Client: Which surface of the target does this minibinder cover? The target is the tumor necrosis factor alpha-induced protein 8-like protein from Ditrysia.

Target sequence: MVSSSTEGGAWCARDISLRAQKKFLSRVGGNSSARALVLDEHAAKLLDQFLIVLRERVEKREAEKLVKHVIKSAVKLGVLRRHSQLSAADDRALEAFRSKFHTVLMAVVSFCEVEFSYDRGFLQDALRDSHQSLKSVVERHLSDKSVSRLAGVFALASRGELLDSLFSGQVDEDVLKLSRMLRKELDRGLL

Starting binder, 65 residues: MEEVIERLEREGLPFTLDAYIEVTRARLAERGVDPEEIEKRIAFIEENNPEYLRKVERELRELRQ

The two are predicted to dock like this:
């Protein structure tokens, strides 16, 4: 039996990130020989689970595009940082983003574990702040298309209907699995 | 959050963060979460989501007028 899911576009964030990394290095004139992945295996597994969660709540193609854009943005910025292309101001903006996005992730875990604590506006505000912190770095270093894609990622993630479907009422098992994976990575300090 | 605040109002409890957290504990216990796990979840919020708790406290203060 040949698995058609493997040939028909089997999703694997690790493979997508590797392809994106090689392509971006080639475009910026870097050595495209084998290098360690910017997107680590734990992050890739989280993104695979995030897609599972999204595809149950938004159109499949929309979900796939969103997660692919997240991967591409993370890879491009990671390559620039690895190759010393980011200024001190860029580093400060990335640290601000990291801090505010950490708040988003902690809130996601909290709201999955204590569903009646859910606060849509809190999440929307934290997502907006995360986007604003990251936006200037993407504008300075990446294409206008990348800026537009980033805005689309945060717009989708901030949809009230989506957030309510995740956290309002009884939290579904696919979301709880994502929450458990997030808590594990947060406890390790990797996020 | 609104559900917890509504319960504070219904039961005539103070609009304080301490009362908010106690109602949260009670709700988790009603769902069958054991006491050790309840305290882990509350500790997680207190340690890792202080901005959320500050927002809750501000809203409770506004409701006290």
């Amino acid at each position: 039996m040949v698995s058609s899911s493997t040939e028909g576009g089997a999703w694997c964030a690790r493979d997508i990130s590797l392809r994106a990394q090689k392509k971006f290095l080639s475009r910026v004139g870097g050595n495209s020989s084998a290098r360690a992945l910017v997107l680590d295996e734990h992050a890739a597994k989280l993104l695979d689970q995030f897609l599972i969660v999204l595809r149950e709540r938004v159109e499949k193609r929309e979900a796939e595009k969103l997660v692919k854009h997240v991967i591409k943005s993370a890879v491009k910025l990671g390559v620039l940082r690895r190759h010393s292309q980011l200024s001190a101001a860029d580093d400060r903006a990335l640290e601000a983003f990291r801090s505010k996005f950490h708040t988003v992730l902690m809130a996601v875990v909290s709201f999955c574990e204590v569903e009646f604590s859910y606060d849509r506006g809190f999440l929307q505000d934290a997502l907006r702040d995360s986007h604003q912190s990251l936006k200037s770095v993407v504008e300075r270093h990446l294409s206008d298309k990348s800026v537009s894609r980033l805005a689309g990622v945060f717009a989708l993630a901030s949809r009230g209907e989506l957030l309510d479907s995740l956290f309002s009422g009884q939290v579904d098992e696919d979301v709880l699995k994502l929450s458990r994976m997030l808590r594990k990575e947060l406890d390790r300090g990797l996020l | 959050m609104e559900e917890v605040i509504e319960r504070l109002e219904r039961e005539g409890l103070p609009f304080t963060l301490d009362a908010y957290i106690e109602v949260t504990r009670a709700r988790l216990a009603e769902r069958g979460v054991d006491p050790e796990e309840i305290e882990k979840r509350i500790a997680f919020i207190e340690e890792n989501n202080p901005e959320y708790l500050r927002k809750v406290e501000r809203e409770l203060r506004e409701l006290r007028q």

Consultant: It covers a target helix from K100 to E113, the following loop from V114 to D119, and nearby F122 and R183. All structures and binding effects here come from computation rather than measurement.

Client: The first trial makes N49Y and E51I in the binder. N49 sits in a loop, grazing the target helix around A107. E51, in helix 4, forms a salt bridge with target K100 and rests against F122.

Consultant: Predicted binding is greatly reduced, with no reliable placement of the binder. Tyrosine may crowd the helix, and isoleucine cannot pair with lysine, but their effects can't be separated.

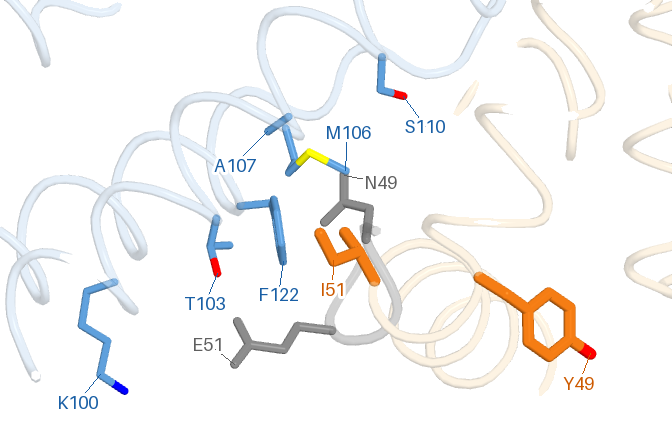
Binder substitutions E51I and N49Y are shown near target K100, A107 and F122, with old side chains gray, new ones orange and target residues blue. Dashes in these pictures mark polar contacts in a single prediction; only those that persist from model to model count as bonds in the text.

Client: What about L28I, I45V and K55R? L28 in helix 2 touches target F116, I45 in helix 3 meets S110 and V114, and K55 in helix 4 pairs with D119 and touches F122.

Consultant: The variant ranks far lower, and its position on the target is uncertain. Each substitution preserves chemical character, so side-chain shape or reach may matter.

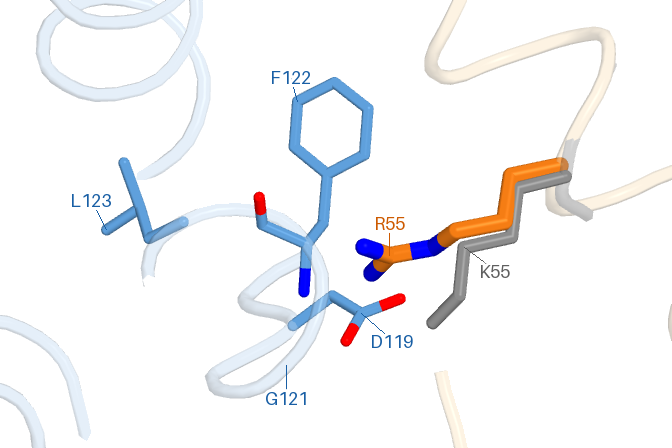
K55R is overlaid on the earlier pose beside target D119 and F122.

Client: And E3N with R41P? E3 in helix 1 lies against target F116, while R41 in helix 3 hydrogen-bonds to the backbone of target E113.

Consultant: The modelled interaction gets much weaker, leaving no dependable pose. Proline cannot supply that bond and may distort helix 3, though E3N could contribute.

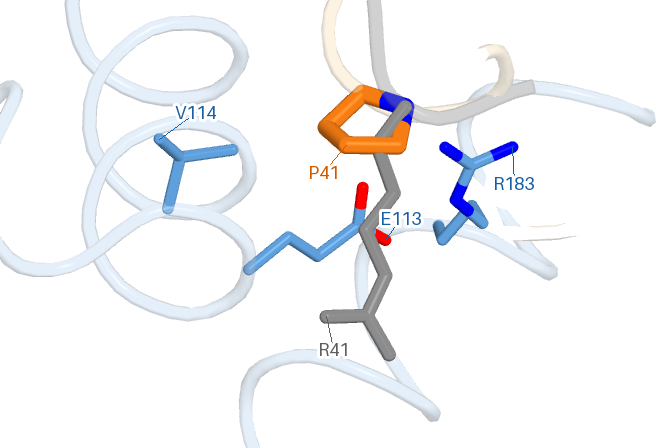
R41P is superimposed on the earlier pose near target E113 and V114.

Client: Next come T24L and F44W. T24 in helix 2 touches target F116, and F44 in helix 3 lies across M106, V109 and R183.

Consultant: Predicted binding is improved, and this becomes the working design. L24 reaches target V114 and S117 as well as F116. W44 keeps the old ring's contacts and adds a hydrogen bond to target D187. Broader nonpolar coverage and the indole's NH donor could both help.

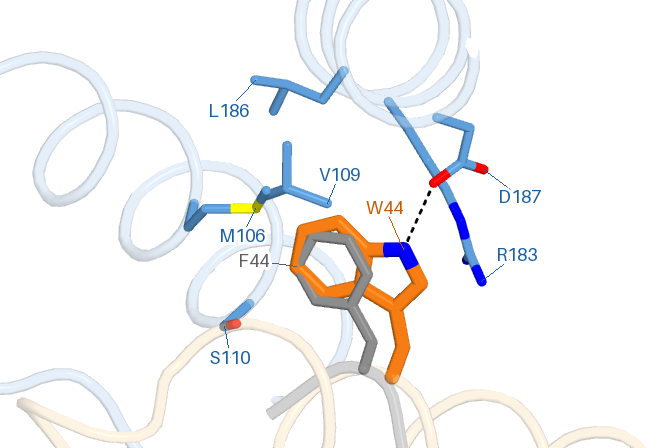
F44W appears among target M106, V109, R183 and D187.

Client: How do R41K, I45F and K55Y fare? R41 holds target E113, I45 meets S110 and V114, and K55 pairs with D119 beside F122.

Consultant: They rank higher together, and all three are carried forward. K41 only grazes the target, F45 adds contact with S117, and Y55 hydrogen-bonds to D119 while lying against F122. Binder N49 also gains a bond to the backbone of target A107. The rings plausibly cover this surface more fully, though no single substitution can be credited.

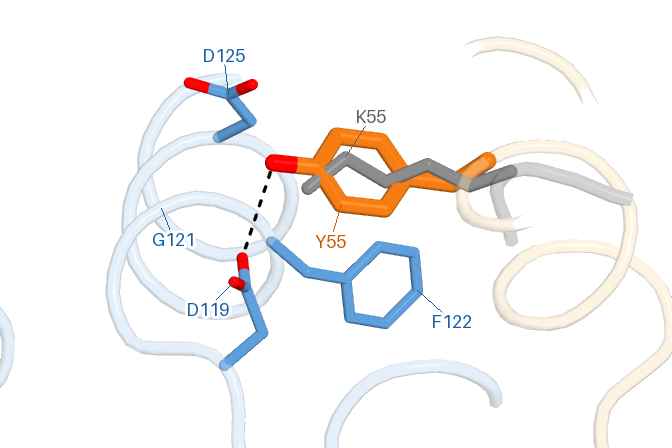
K55Y is shown with target D119 and F122.

Client: What follows from R31A and I42K? R31 in helix 2 forms a salt bridge with target E115, and I42 in helix 3 just brushes V114.

Consultant: A large drop in predicted binding. Neither new residue keeps a steady hold on the target. Losing the charge pair is a likely cost, but the added lysine may also hurt.

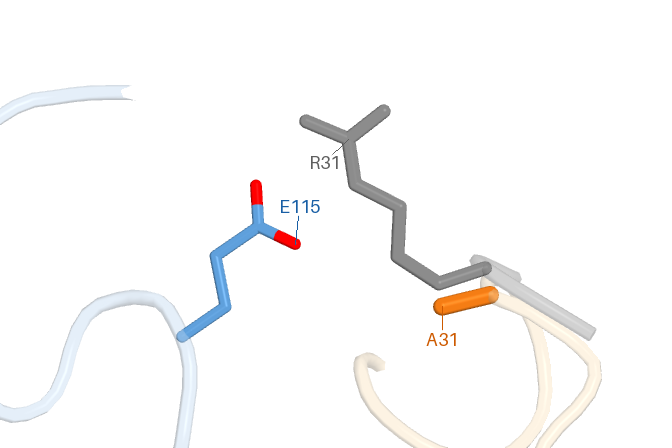
R31A is drawn beside target E115.

Client: Suppose R31N changes that same E115 partner, while Y55W replaces the tyrosine bonded to target D119.

Consultant: That ranks lower. N31 hydrogen-bonds to E115 in place of the salt bridge. W55 still touches target D119 and F122 but makes no hydrogen bond. Either polar change could explain it.

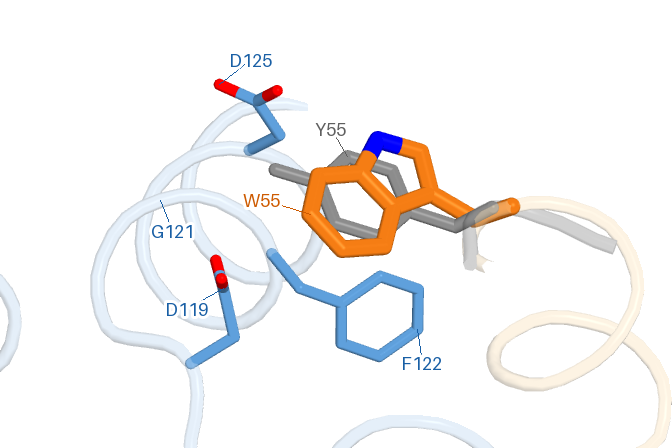
Y55W appears next to target D119 and F122.

Client: And R31N with W44Y? R31 pairs with target E115, and W44 covers M106, V109 and R183 while bonding to D187.

Consultant: Predicted binding is essentially unchanged, so the working design stays. N31 again bonds to E115, and Y44 loses V109 but keeps the D187 bond. Tyrosine seems a workable donor here, and Y55W now looks the likelier cost in the previous trial.

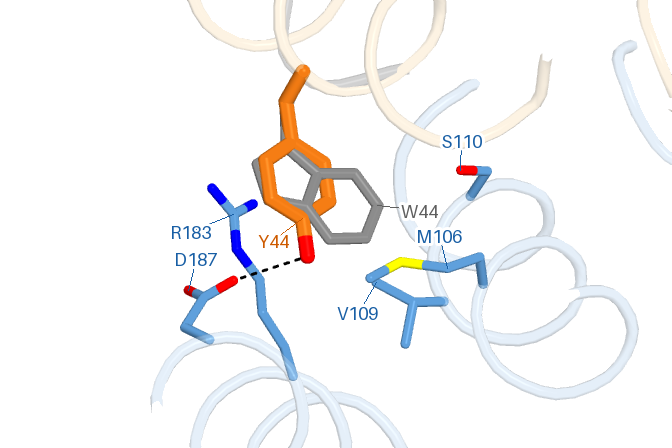
W44Y is shown among target M106, V109, R183 and D187.

Client: What about restoring two starting residues with K41R and W44F? K41 skims target E113 and V114, and W44 has its bond to D187.

Consultant: The modelled interaction is far weaker, with no trustworthy pose. Phenylalanine cannot donate that bond, but the starting binder docks with both these residues, so the explanation is incomplete.

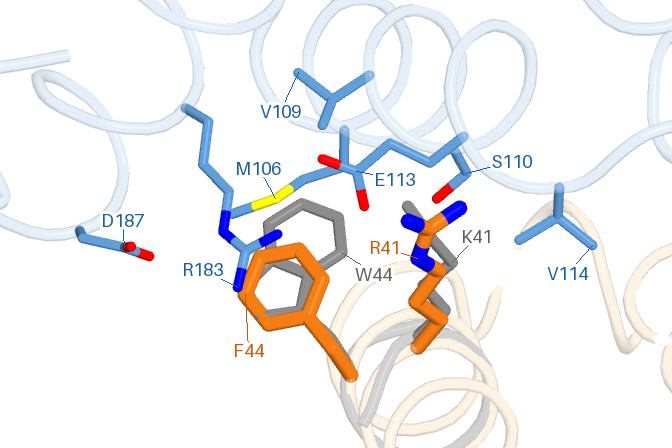
W44F and K41R are overlaid on the earlier pose near target M106, E113 and D187.

Client: Then W44F comes with E51R. Besides W44's hold on target D187, this involves E51, which pairs with K100, bonds to T103 and touches F122.

Consultant: It ranks far lower. Both new side chains still lie against the target, but the links to D187, K100 and T103 disappear. Packing alone seems insufficient, and arginine may be unwelcome near positive K100.

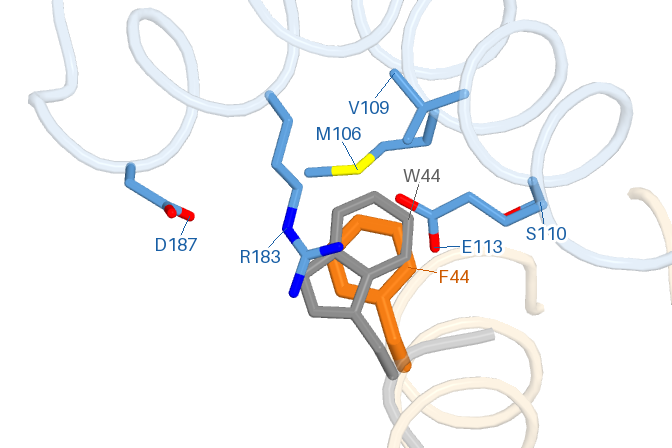
W44F is drawn with target M106, V109, R183 and D187.

Client: How about N49L and Y52M? N49 touches target M106 and bonds to S110 and the A107 backbone. Y52 in helix 4 meets target F111 and F122 and bonds to the S117 backbone.

Consultant: Predicted binding falls sharply, and the binder has no settled placement. Neither replacement can reproduce those hydrogen bonds, and methionine gives up the ring that probably suits the two phenylalanines.

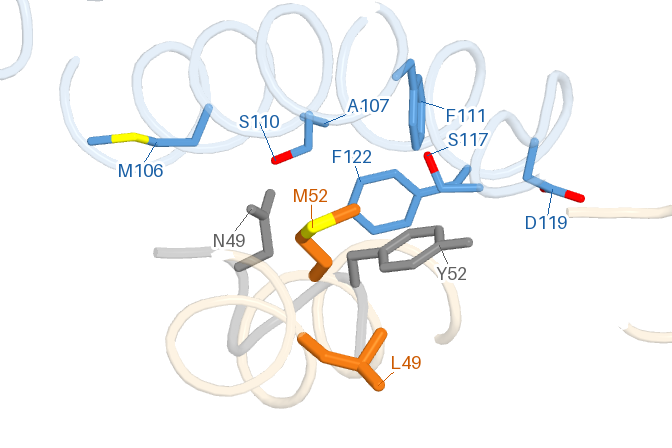
Y52M and N49L are laid onto the earlier pose near target S110, F111, S117 and F122.

Client: What do I21F and A26E do? Both positions lie in helix 2, without steady target contact.

Consultant: The modelled interaction gets stronger, and both join the working design. Neither new residue engages the target, though binder K41 now touches E113, Y52 adds S117 and D119, and E51 leaves F122. The contacts don't directly explain the gain; a subtle adjustment of the binder's fold is possible.

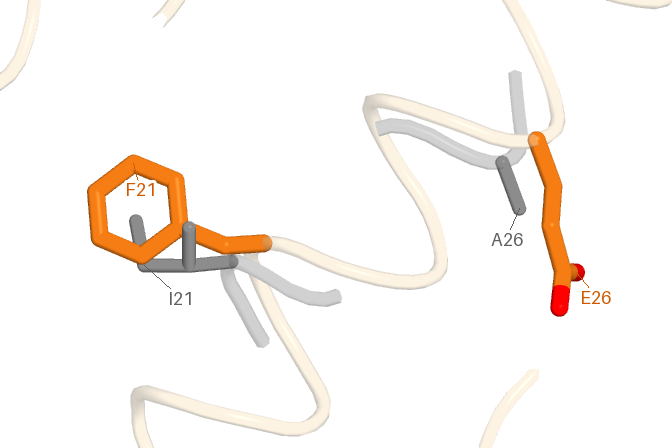
I21F and A26E are shown with no target residue close enough to draw.

Client: Take V4W with Y55F. V4 in helix 1 touches target F116, and Y55 bonds to D119 beside F122.

Consultant: Predicted binding is reduced. F55 keeps its packing but lacks the bonding hydroxyl. W4 still meets F116, yet binder M1 loses its backbone hydrogen bonds to target F116 and Y118, and binder E2 sits near the like-charged D119. The bulky tryptophan may displace the binder's N-terminus, adding to the hydroxyl's loss.

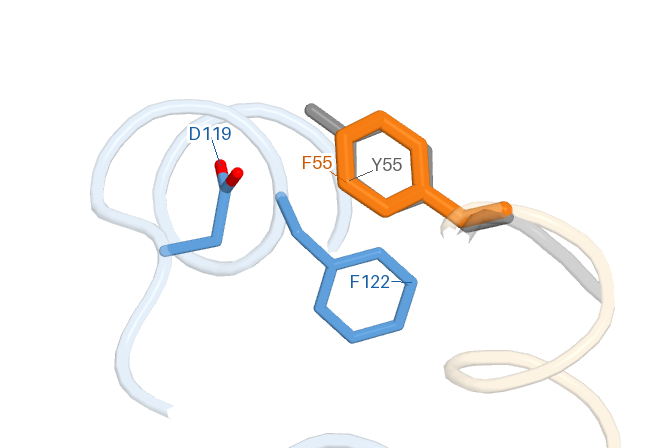
Y55F appears beside target D119 and F122.

Client: And E3N with E51Q? E3 rests on target F116, while E51 engages K100 and T103.

Consultant: This pair ranks far lower and yields no reliable pose. Glutamine keeps roughly glutamate's shape without its charge, which suggests the K100 salt bridge matters. However, E3N also features in an earlier steep drop.

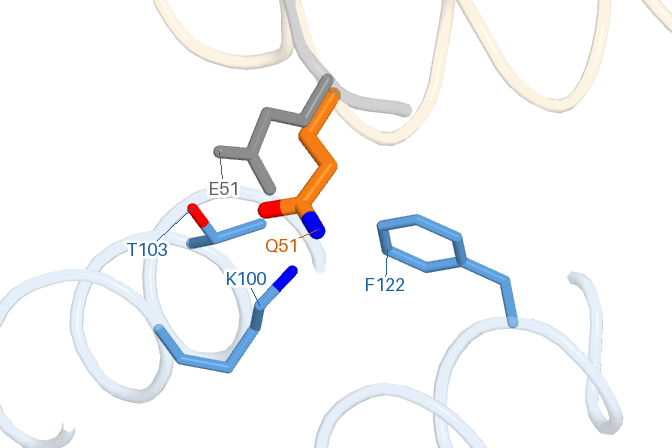
E51Q is superimposed on the earlier pose near target K100, T103 and F122.

Client: What happens with L24A and R31Q? L24 spans target V114, F116 and S117, and R31 pairs with E115.

Consultant: The modelled interaction weakens. A24 reaches only F116, Q31 offers E115 a neutral hydrogen bond, and binder R27 loses its own salt bridge to E115. Thinner packing and lost charge pairing probably loosen the grip on this loop.

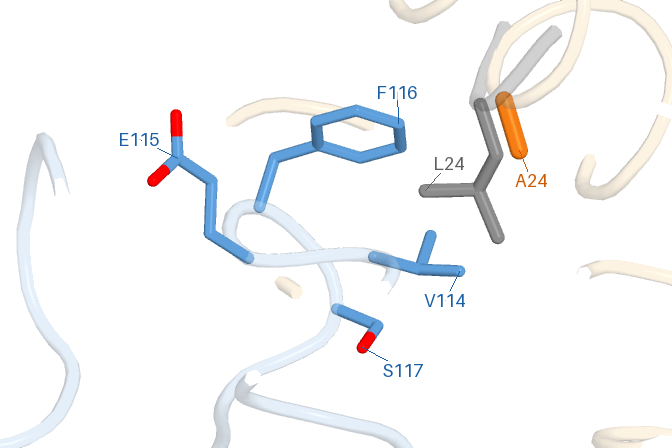
L24A is shown against target V114, E115, F116 and S117.

Client: Consider V4T and N49S. V4 touches target F116, and N49 contacts M106, A107 and S110.

Consultant: Predicted binding is much reduced. T4 trades packing for a bond to the F116 backbone, and S49 keeps only the S110 bond, perhaps because serine is too short. Binder E3 loses F116 and R27 loses E115, which a new salt bridge from K41 to target E113 apparently cannot offset.

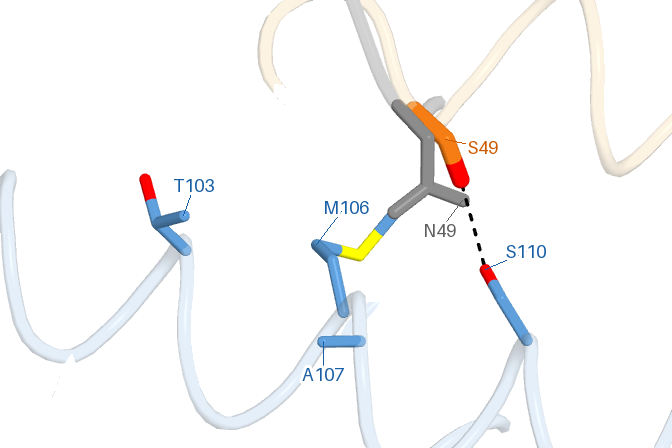
N49S is drawn near target M106, A107 and S110.

Client: What of W44F with F45I? W44 covers target M106, V109 and R183 and bonds to D187, while F45 meets S110, V114 and S117.

Consultant: The design ranks far lower. F44 touches V109, S110 and R183 but loses M106 and D187, and I45 retains only V114. The smaller side chains likely leave helix 3 less well anchored.

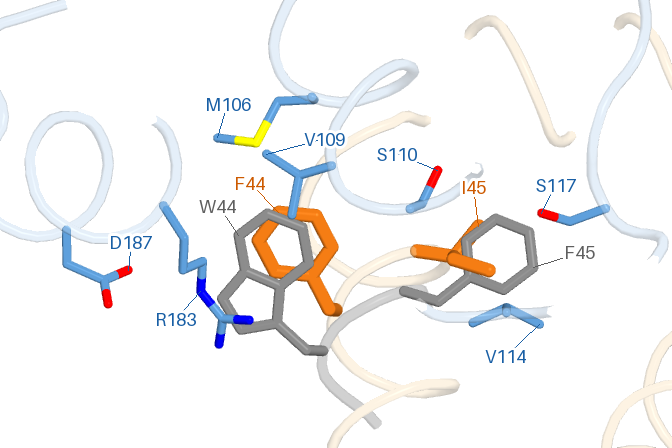
W44F and F45I appear with target M106, S110, V114 and D187.

Client: Which design is best overall?

Consultant: The one carrying I21F, T24L, A26E, R41K, F44W, I45F and K55Y. It ranks far higher than the start, and its interface is predicted with confidence.

Final sequence: MEEVIERLEREGLPFTLDAYFEVLRERLAERGVDPEEIEKKIAWFEENNPEYLRYVERELRELRQ

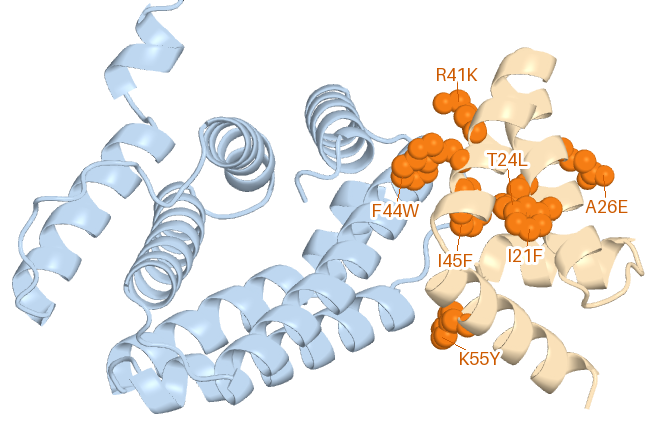
The whole final complex shows the target in pale blue and the binder in pale orange, with side chains that differ from the start as orange spheres.

Client: So what does this target want from a binder?

Consultant: The predictions favor broad packing secured by polar bonds, although no substitution is tested alone. Binder position 44 suits an aromatic donor to target D187, either tryptophan or tyrosine, with phenylalanine beside it at 45. Tyrosines at 52 and 55 lie against target F122 while bonding to the S117 backbone and D119, respectively. Asparagine at 49 links target A107 and S110.

Along the target loop, they favor leucine at binder position 24, compact valine at 4, and an undisturbed M1 backbone pairing. Charges are best matched, with binder R27 and R31 facing E115, and binder E51 facing K100. The combinations to avoid include those that remove the hydrogen bonds at 44, 49, 52 or 55, shrink 24 or 45, lose the negative charge at 3 or 51, or put proline in helix 3.